User: How does this starting minibinder sit on its target, a polysaccharide biosynthesis domain-containing protein from Bilateria?

Target: MSNVSSGVDPSGLLEAAKTLSRPAEEFVNHQDVELQWAIKASEHMEIHFSLLKAVDPKFLKLTPVDQQLLEDFNVTFGKQVNLAKIDEIALKSEESKALWRDFCNRYQELVEDFNFATILRLDSSEDYSQENTTLVPRVQFLAIEIARNRFGLNDDIRRKFGSISATETQS

Starting binder: QSFFRSKEFISFLAKKLKEFLENDSWQGEELREKMAEYLKEEEESGSSISSLASFFGMDEEELLEFVLQ

Predicted structure:
């Protein structure tokens, strides 16, 4: 029935046709930058949370300019940001984004990759999750987490999620 | 093992990056290009500790010391 004149096995041709039918712009846009970044971001999240589980956050140094970032954050925002539990809608408002853009731009020459997308927990007392995640520029992440460390807002992570214990007596 | 390595969470993060570049970044396409260059350089180097130190703005020795505590 009917497939003699076109009876070549089409499986290889079908795969080639699928590849060739992809729009060139879509193919370029899917150089996997977003996926590659997501994989690296997951690694960074795991290490960041592991640090918070293992050490007193007041001793973490996140940049060579931690003190400058902290002082600037305090002057610029004061108590206006609820660091313990960030309101994502407020954080992403045009007014807030404009203030944070100006803040971040001050560090363009001091922080490598100063505006790269960086994962931030909204609630400082919880682990990263789909519900407890937003993206911000790197300098914004640094300012917020430095302040969280210095104000004790990351202290609960070690107690809630850490496995450090004196149970070695039993082993 | 980790939820953060699941295809679901990785896809979620990739979608969030697209949204960030469109809505929250003041240099969207230029930033995407810089990030692509960063990722290519990291892949060629193969050094996780070097990439992580740069990400957190730390010296490799400082980061390694914290990790090994």
């Amino acid at each position: 029935m009917s497939n003699v004149s076109s009876g070549v096995d089409p499986s290889g041709l079908l795969e080639a046709a699928k590849t060739l039918s992809r729009p060139a712009e879509e193919f370029v846009n899917h150089q996997d930058v977003e996926l590659q970044w997501a994989i690296k971001a997951s690694e960074h999240m795991e290490i960041h949370f592991s640090l918070l589980k293992a050490v007193d956050p007041k001793f973490l140094k996140l940049t060579p300019v931690d003190q400058q970032l902290l002082e600037d954050f305090n002057v610029t925002f004061g108590k206006q940001v609820n660091l313990a539990k960030i309101d994502e809608i407020a954080l992403k408002s045009e007014e807030s984004k404009a203030l944070w853009r100006d803040f971040c731009n001050r560090y363009q020459e001091l922080v490598e990759d100063f505006n790269f997308a960086t994962i931030l927990r909204l609630d400082s007392s919880e682990d990263y999750s789909q519900e407890n995640t937003t993206l911000v520029p790197r300098v914004q992440f640094l300012a917020i987490e430095i302040a969280r460390n210095r104000f004790g807002l990351n202290d609960d992570i070690r107690r809630k999620f850490g496995s450090i214990s004196a149970t070695e007596t039993q082993s | 093992q980790s939820f953060f390595r699941s295809k679901e969470f990785i896809s979620f993060l990739a979608k969030k990056l697209k949204e960030f570049l469109e809505n929250d970044s003041w240099q969207g396409e230029e930033l995407r290009e810089k990030m692509a260059e960063y990722l290519k350089e990291e892949e060629e180097s193969g050094s996780s500790i070097s990439s992580l130190a740069s990400f957190f703005g730390m010296d490799e020795e400082e980061l390694l010391e914290f990790v090994l505590q």

Reply: Its first helix lies along the target's Ala38, Ile119 and Leu135, and the following loop reaches the target's Asn115. Its second helix covers the target's Trp37 and Phe116, while the third and fourth meet the target around His44 and Leu51. Every structure and outcome here is inferred from a prediction model, with nothing measured.

User: Hypothetically, would changing leucine 17 to isoleucine make binding worse or better?

Reply: Better, by prediction. This first-helix residue still touches the target's Glu34, Trp37 and Leu135, and adds Ala38. Isoleucine branches nearer the backbone, which may suit this largely hydrophobic patch. The candidate becomes the parent sequence, the baseline for further changes until another beats it.

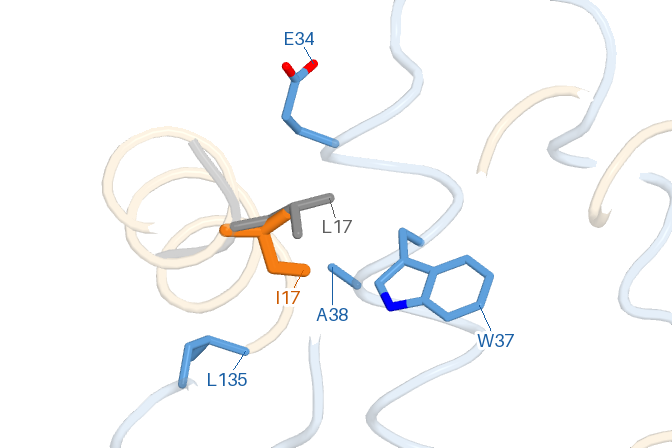
Leucine 17 to isoleucine beside the target's Glu34, Trp37, Ala38 and Leu135, with the old side chain gray, the new one orange and target residues blue. In every panel, a dashed line is a polar contact in that particular model; only those that persist from model to model count as bonds in the text.

User: Is phenylalanine 9 to valine, with alanine 14 to isoleucine and leucine 39 to valine, an upgrade?

Reply: No, a large predicted downgrade. In the first helix, Val9 loses phenylalanine's contacts with the target's Met45, Ser129 and Gln130, while Ile14 keeps alanine's partners. In the second, Val39 no longer reaches the target's Trp37, and the binder repositions. The valines may be too short, though no single change can be blamed.

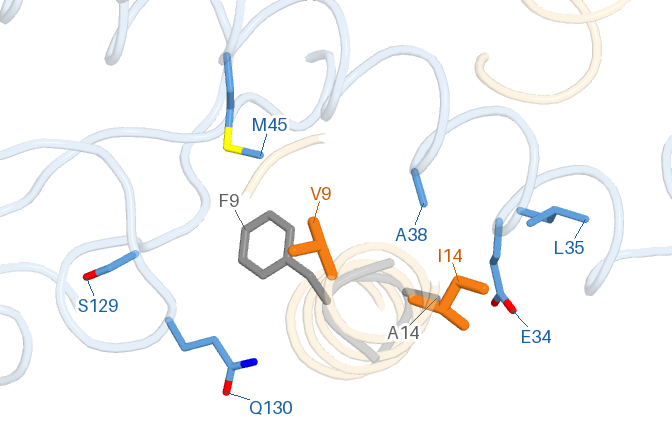
Alanine 14 to isoleucine and phenylalanine 9 to valine, with the target's Glu34, Leu35, Met45 and Gln130.

User: Would a candidate with phenylalanine 3 to leucine, tryptophan 26 to threonine and leucine 39 to tryptophan bind better or worse than the parent sequence?

Reply: Far worse, the model predicts. The binder's loop residue Trp26 nestles among the target's Arg101, Cys104, Asn105, Phe114, Asn115 and Pro137, and threonine loses them all. Trp39 hydrogen-bonds to the target's Gln36 but leaves Trp37, while position 3, near the chain's start, has no lasting contact either way. Removing the ring at 26 is a plausible cause, but is not isolated.

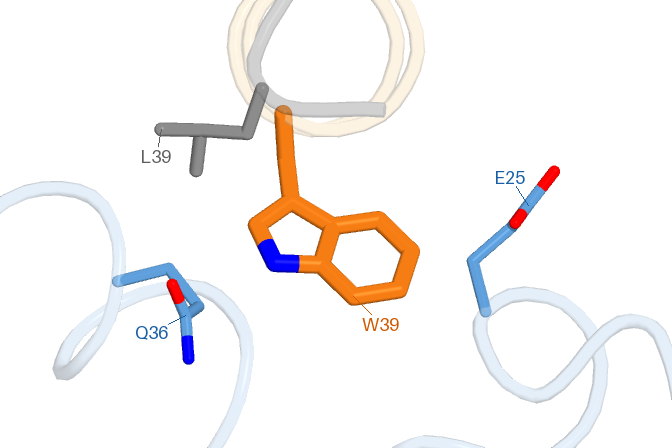
Leucine 39 to tryptophan, with the target's Glu25 and Gln36.

User: Does the isoleucine 49 to leucine candidate bind less well?

Reply: No, it is expected to bind just as well. Neither side chain engages the target from this third-helix position.

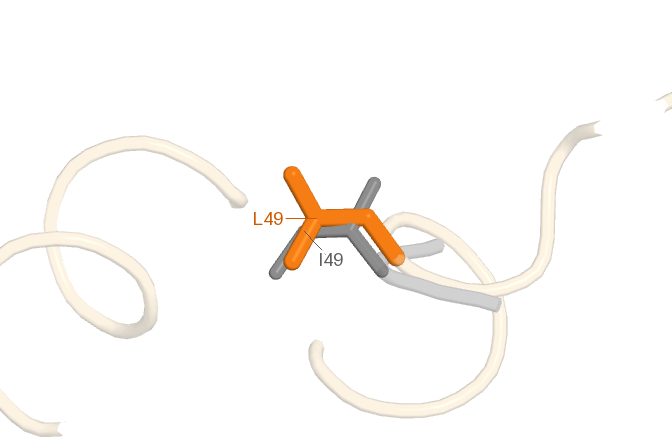
Isoleucine 49 to leucine, with no target residue close enough to show.

User: True or false: tryptophan 26 to glutamate, phenylalanine 66 to lysine and leucine 68 to serine together weaken binding.

Reply: True, predicted binding is far weaker. The model cannot place this binder reliably, so its contacts are unknown. Charges replace both Trp26 and the fourth helix's Phe66, which touches the target's Leu51 and Ala54 in the parent sequence. Nearby Leu68 has no regular target partner. Losing hydrophobic surface could harm the interface, the fold or both.

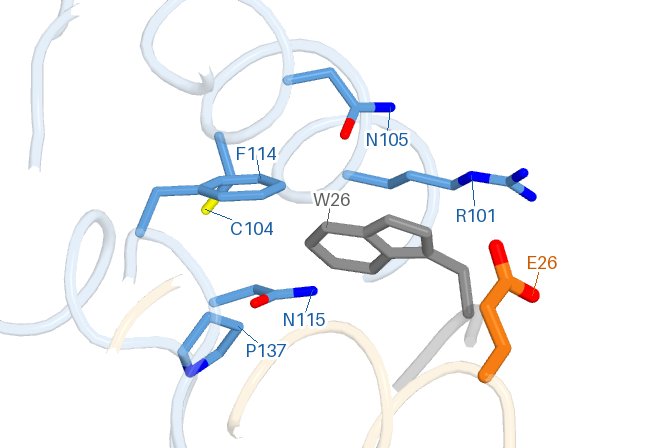
Tryptophan 26 to glutamate, laid onto the earlier pose beside the target's Arg101, Phe114 and Pro137.

User: Good or bad for binding: arginine 5 to glutamine?

Reply: Neither, in the prediction. This residue in the opening loop trades a salt bridge with the target's Glu46 for a hydrogen bond to it, so a neutral polar partner seems sufficient.

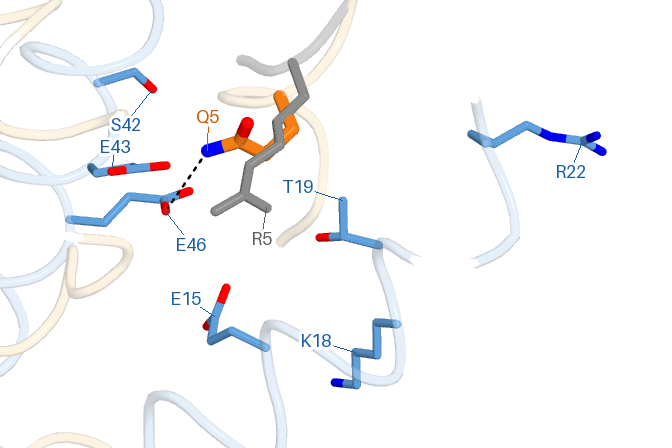
Arginine 5 to glutamine, with the target's Ser42, Glu43 and Glu46.

User: Would lysine 34 to tyrosine make things worse or better?

Reply: Worse, as modelled. Both side chains lean on the target's Phe116 from the second helix, but the binder settles differently: its Ile17 and Leu21 leave the target's Glu34, and its Tyr38 leaves the target's Trp37. The rigid ring may fit less easily than flexible lysine.

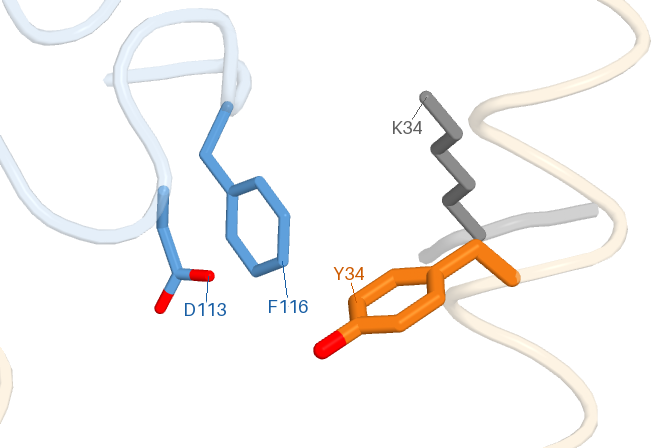
Lysine 34 to tyrosine beside the target's Asp113 and Phe116.

User: Is glutamate 62 to glutamine an upgrade?

Reply: No, more of a predicted sidegrade. The binder moves, but this fourth-helix position holds no lasting target contact, charged or neutral.

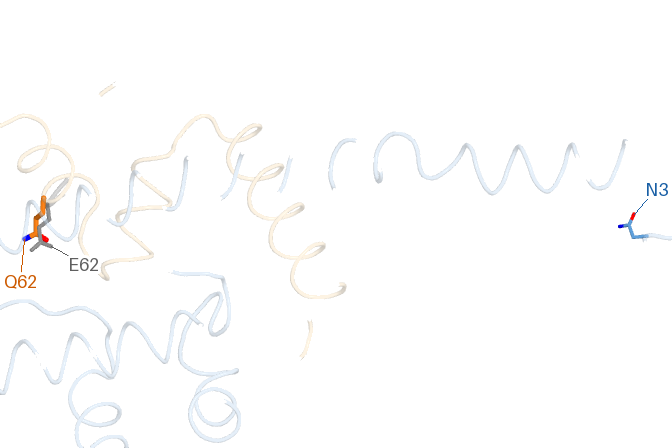
Glutamate 62 to glutamine, with the target's Asn3.

User: Would glutamate 65 to aspartate bind better or worse?

Reply: About the same, computationally. It shortens a fourth-helix acid that stays out of the interface in both forms.

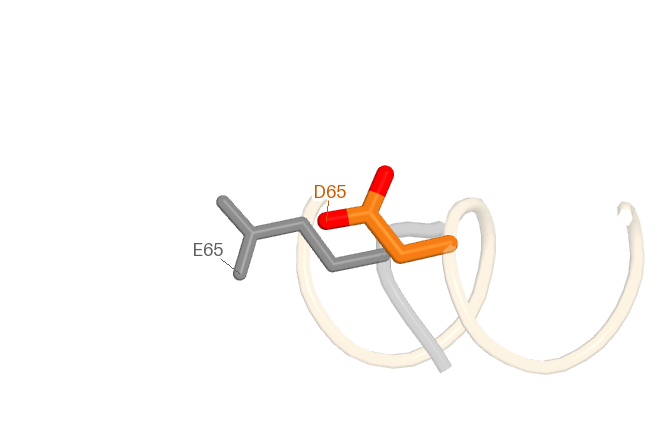
Glutamate 65 to aspartate, with no target residue within drawing range.

User: Does phenylalanine 4 to leucine bind less well?

Reply: No, just as well, by prediction. In the parent sequence's opening loop, phenylalanine only grazes the target's Ser42 and Glu46. Leucine rests against the target's Met45, Glu46 and Tyr128, yet that closer contact brings no evident benefit.

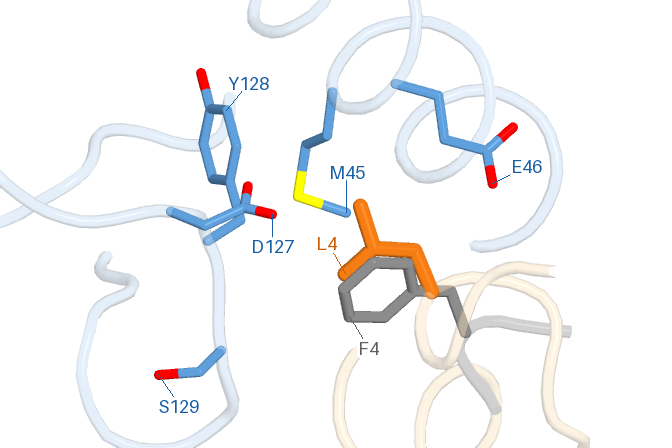
Phenylalanine 4 to leucine, with the target's Met45, Glu46 and Tyr128.

User: True or false: asparagine 23 to tyrosine makes a weaker binder.

Reply: False; predicted binding hardly moves. This residue, late in the first helix, hydrogen-bonds to the target's Lys97 through its backbone, which tyrosine does too.

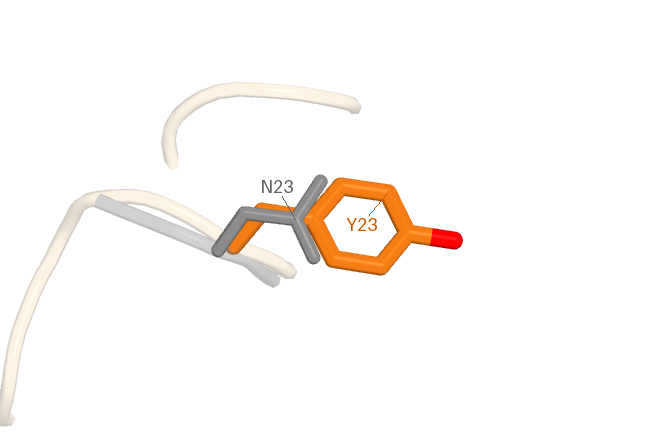
Asparagine 23 to tyrosine, with no target residue near enough to be drawn.

User: Good or bad: glutamate 62 to asparagine?

Reply: Neither, says the model. Like glutamine at this fourth-helix site, the shorter amide finds no stable target partner.

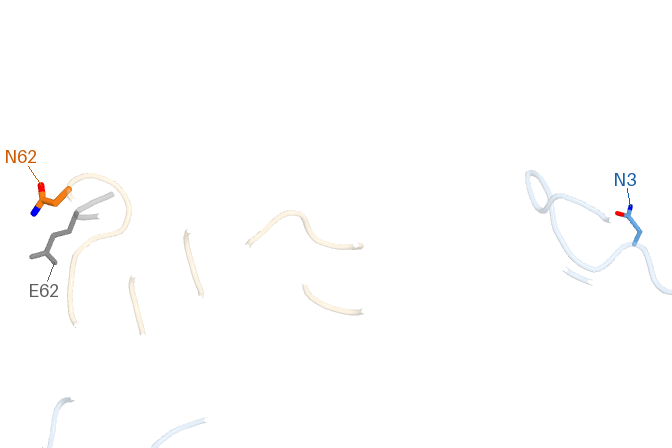
Glutamate 62 to asparagine, with the target's Asn3.

User: Hypothetically, would combining phenylalanine 4 to tyrosine, methionine 35 to glutamine and phenylalanine 55 to tryptophan be worse or better?

Reply: Better, in the prediction. The binder's Tyr4 goes from a glancing contact to lying against the target's Met45 and Glu46, with hydrogen bonds to Ser42 and Asp127. In the second helix, Gln35 keeps methionine's contacts with the target's Trp37 and Phe116 and adds a hydrogen bond to the backbone of Ala117. In the third, Trp55 retains the target's His44 and Arg138, gives up Thr118, and reaches Trp37 and Phe116.

New hydrogen bonds and a broader ring could all help, but the binder also repositions, and the credit cannot be divided. All three changes enter the parent sequence.

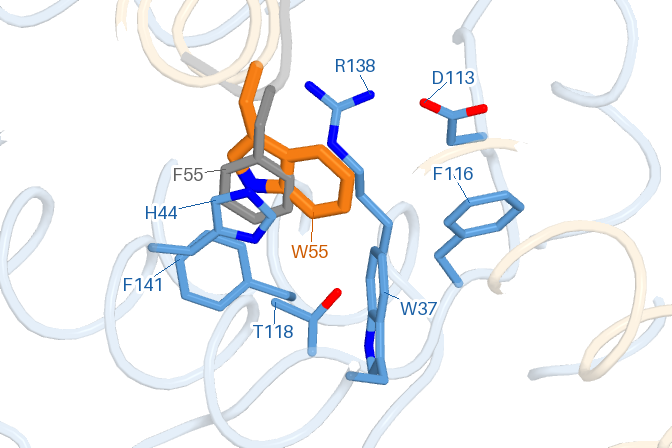
Phenylalanine 55 to tryptophan among the target's Trp37, His44, Phe116 and Arg138.

User: Is glutamate 42 to lysine an upgrade?

Reply: No, a predicted downgrade. This second-helix glutamate forms a salt bridge with the target's Lys40. Lysine loses that pairing and brings a like charge into the area.

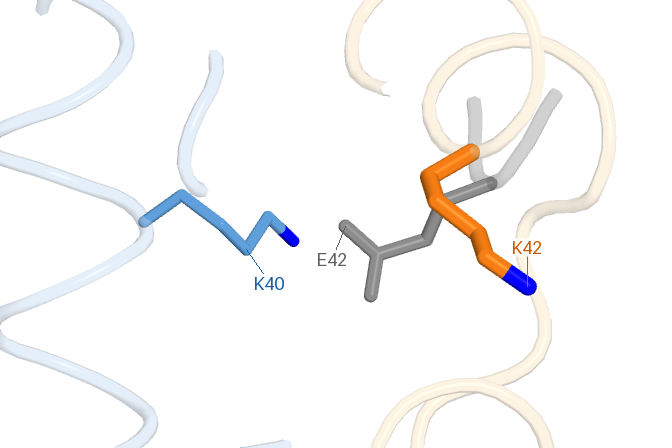
Glutamate 42 to lysine, with the target's Lys40.

User: Would leucine 31 to aspartate bind better or worse than the parent sequence?

Reply: Far worse, as computed. Early in the second helix, leucine covers the target's Asn115 and Phe116, whereas aspartate merely brushes Asn115. A short, charged side chain is probably a poor neighbour for that aromatic ring.

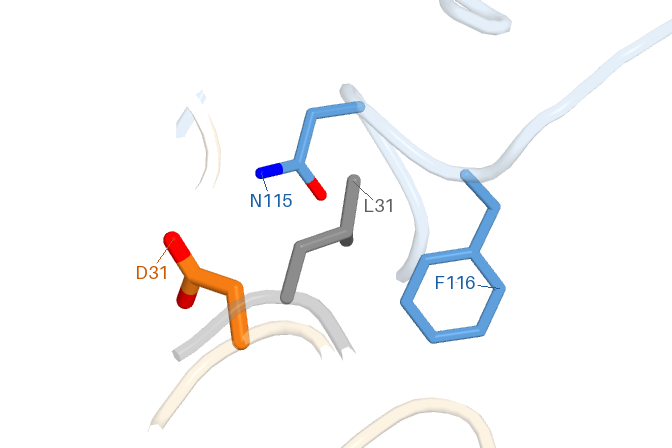
Leucine 31 to aspartate beside the target's Asn115 and Phe116.

User: Does a candidate with arginine 5 to lysine, phenylalanine 20 to lysine and glutamine 27 to glutamate bind less well?

Reply: Yes, it is predicted to bind less well. The first helix's Phe20 fits against the target's Ala117, Leu135, Val136 and Pro137, and lysine keeps only Leu135. The binder's Lys5 preserves the salt bridge to the target's Glu46, while loop position 27 loses a faint contact with the target's Asn115. The missing ring is the likeliest cause, though it is not tested alone.

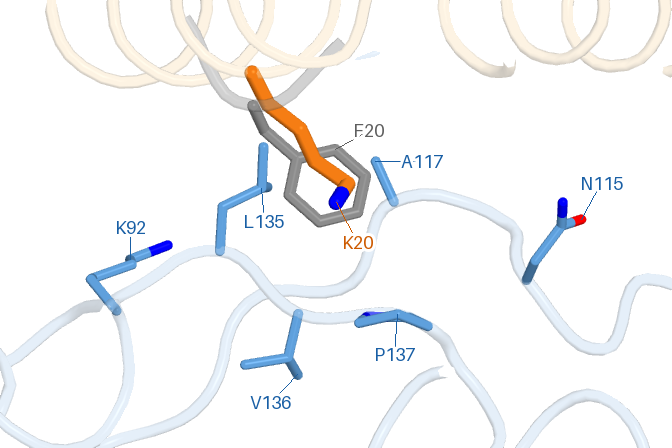
Phenylalanine 20 to lysine, with the target's Ala117, Leu135, Val136 and Pro137.

User: True or false: lysine 7 to glutamate weakens binding.

Reply: False; modelled binding is about level. This first-helix lysine only skims the target's Val8, so reversing its charge gives up little contact.

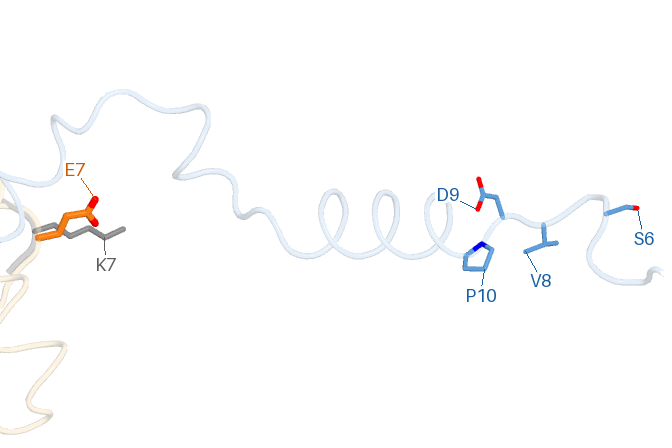
Lysine 7 to glutamate, with the target's Val8 and Asp9.

User: Good or bad: glutamate 42 to methionine?

Reply: Bad, by prediction. The salt bridge to the target's Lys40 again disappears. Since a neutral residue also does worse here, repulsion alone is unlikely to explain the lysine result; the acid itself seems useful.

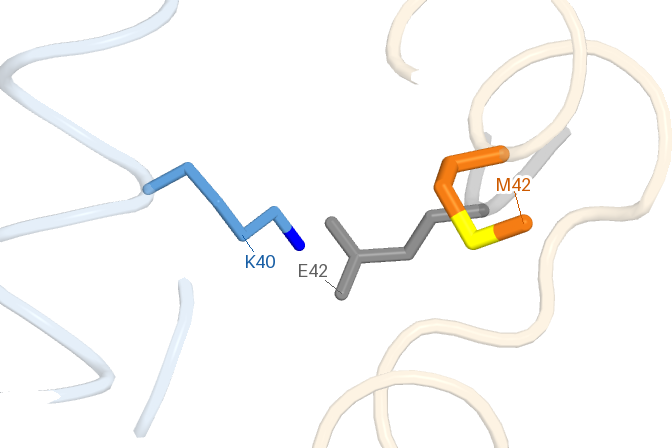
Glutamate 42 to methionine, with the target's Lys40.

User: Would glycine 57 to asparagine make binding worse or better?

Reply: Better, the model predicts. In the loop after the third helix, glycine has no lasting target contact. Asparagine hydrogen-bonds to the backbone of the target's Lys61 and touches Leu62 and Thr63, apparently extending the interface onto that target loop. The change is kept.

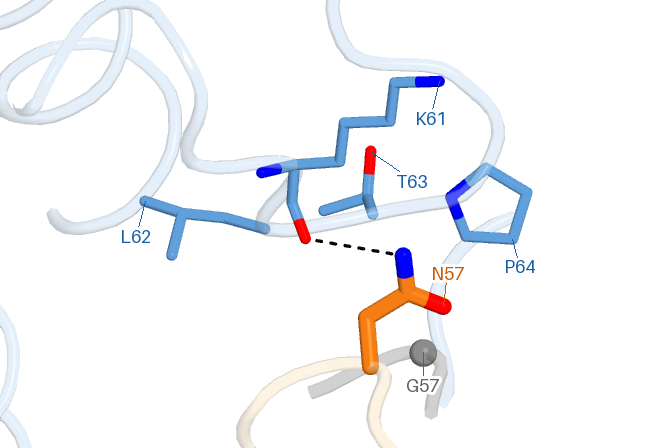
Glycine 57 to asparagine beside the target's Lys61, Leu62 and Thr63.

User: Which design comes out best overall?

Reply: The one carrying Tyr4, Ile17, Gln35, Trp55 and Asn57. It is predicted to bind far better than the start, with a confidently modelled interface.

Final binder: QSFYRSKEFISFLAKKIKEFLENDSWQGEELREKQAEYLKEEEESGSSISSLASWFNMDEEELLEFVLQ

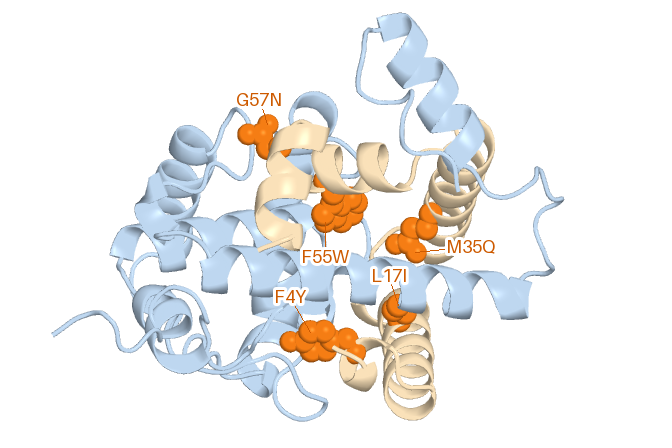
The whole final complex, with the target pale blue, the binder pale orange and side chains that differ from the start as orange spheres.

User: What does this target want from a binder?

Reply: The predictions favor a hydrophobic centre supported by well-placed polar groups. Single changes point to the binder's Leu31 against the target's Phe116, Ile17 beside the target's Trp37 and Ala38, an acid at 42 facing the target's Lys40, and Asn57 bonding to the target's backbone.

Combined changes suggest, less firmly, keeping the binder's Phe9, Phe20, Trp26, Leu39 and Phe66 on their target patches. Tyr4, Gln35 and Trp55 are favored as a set. Binder positions 5, 7, 23, 49, 62 and 65 tolerate the changes tried, without gain.

The predictions argue against shrinking or charging the hydrophobic anchors, removing the acid at 42, or replacing the binder's Lys34 with a bulky tyrosine.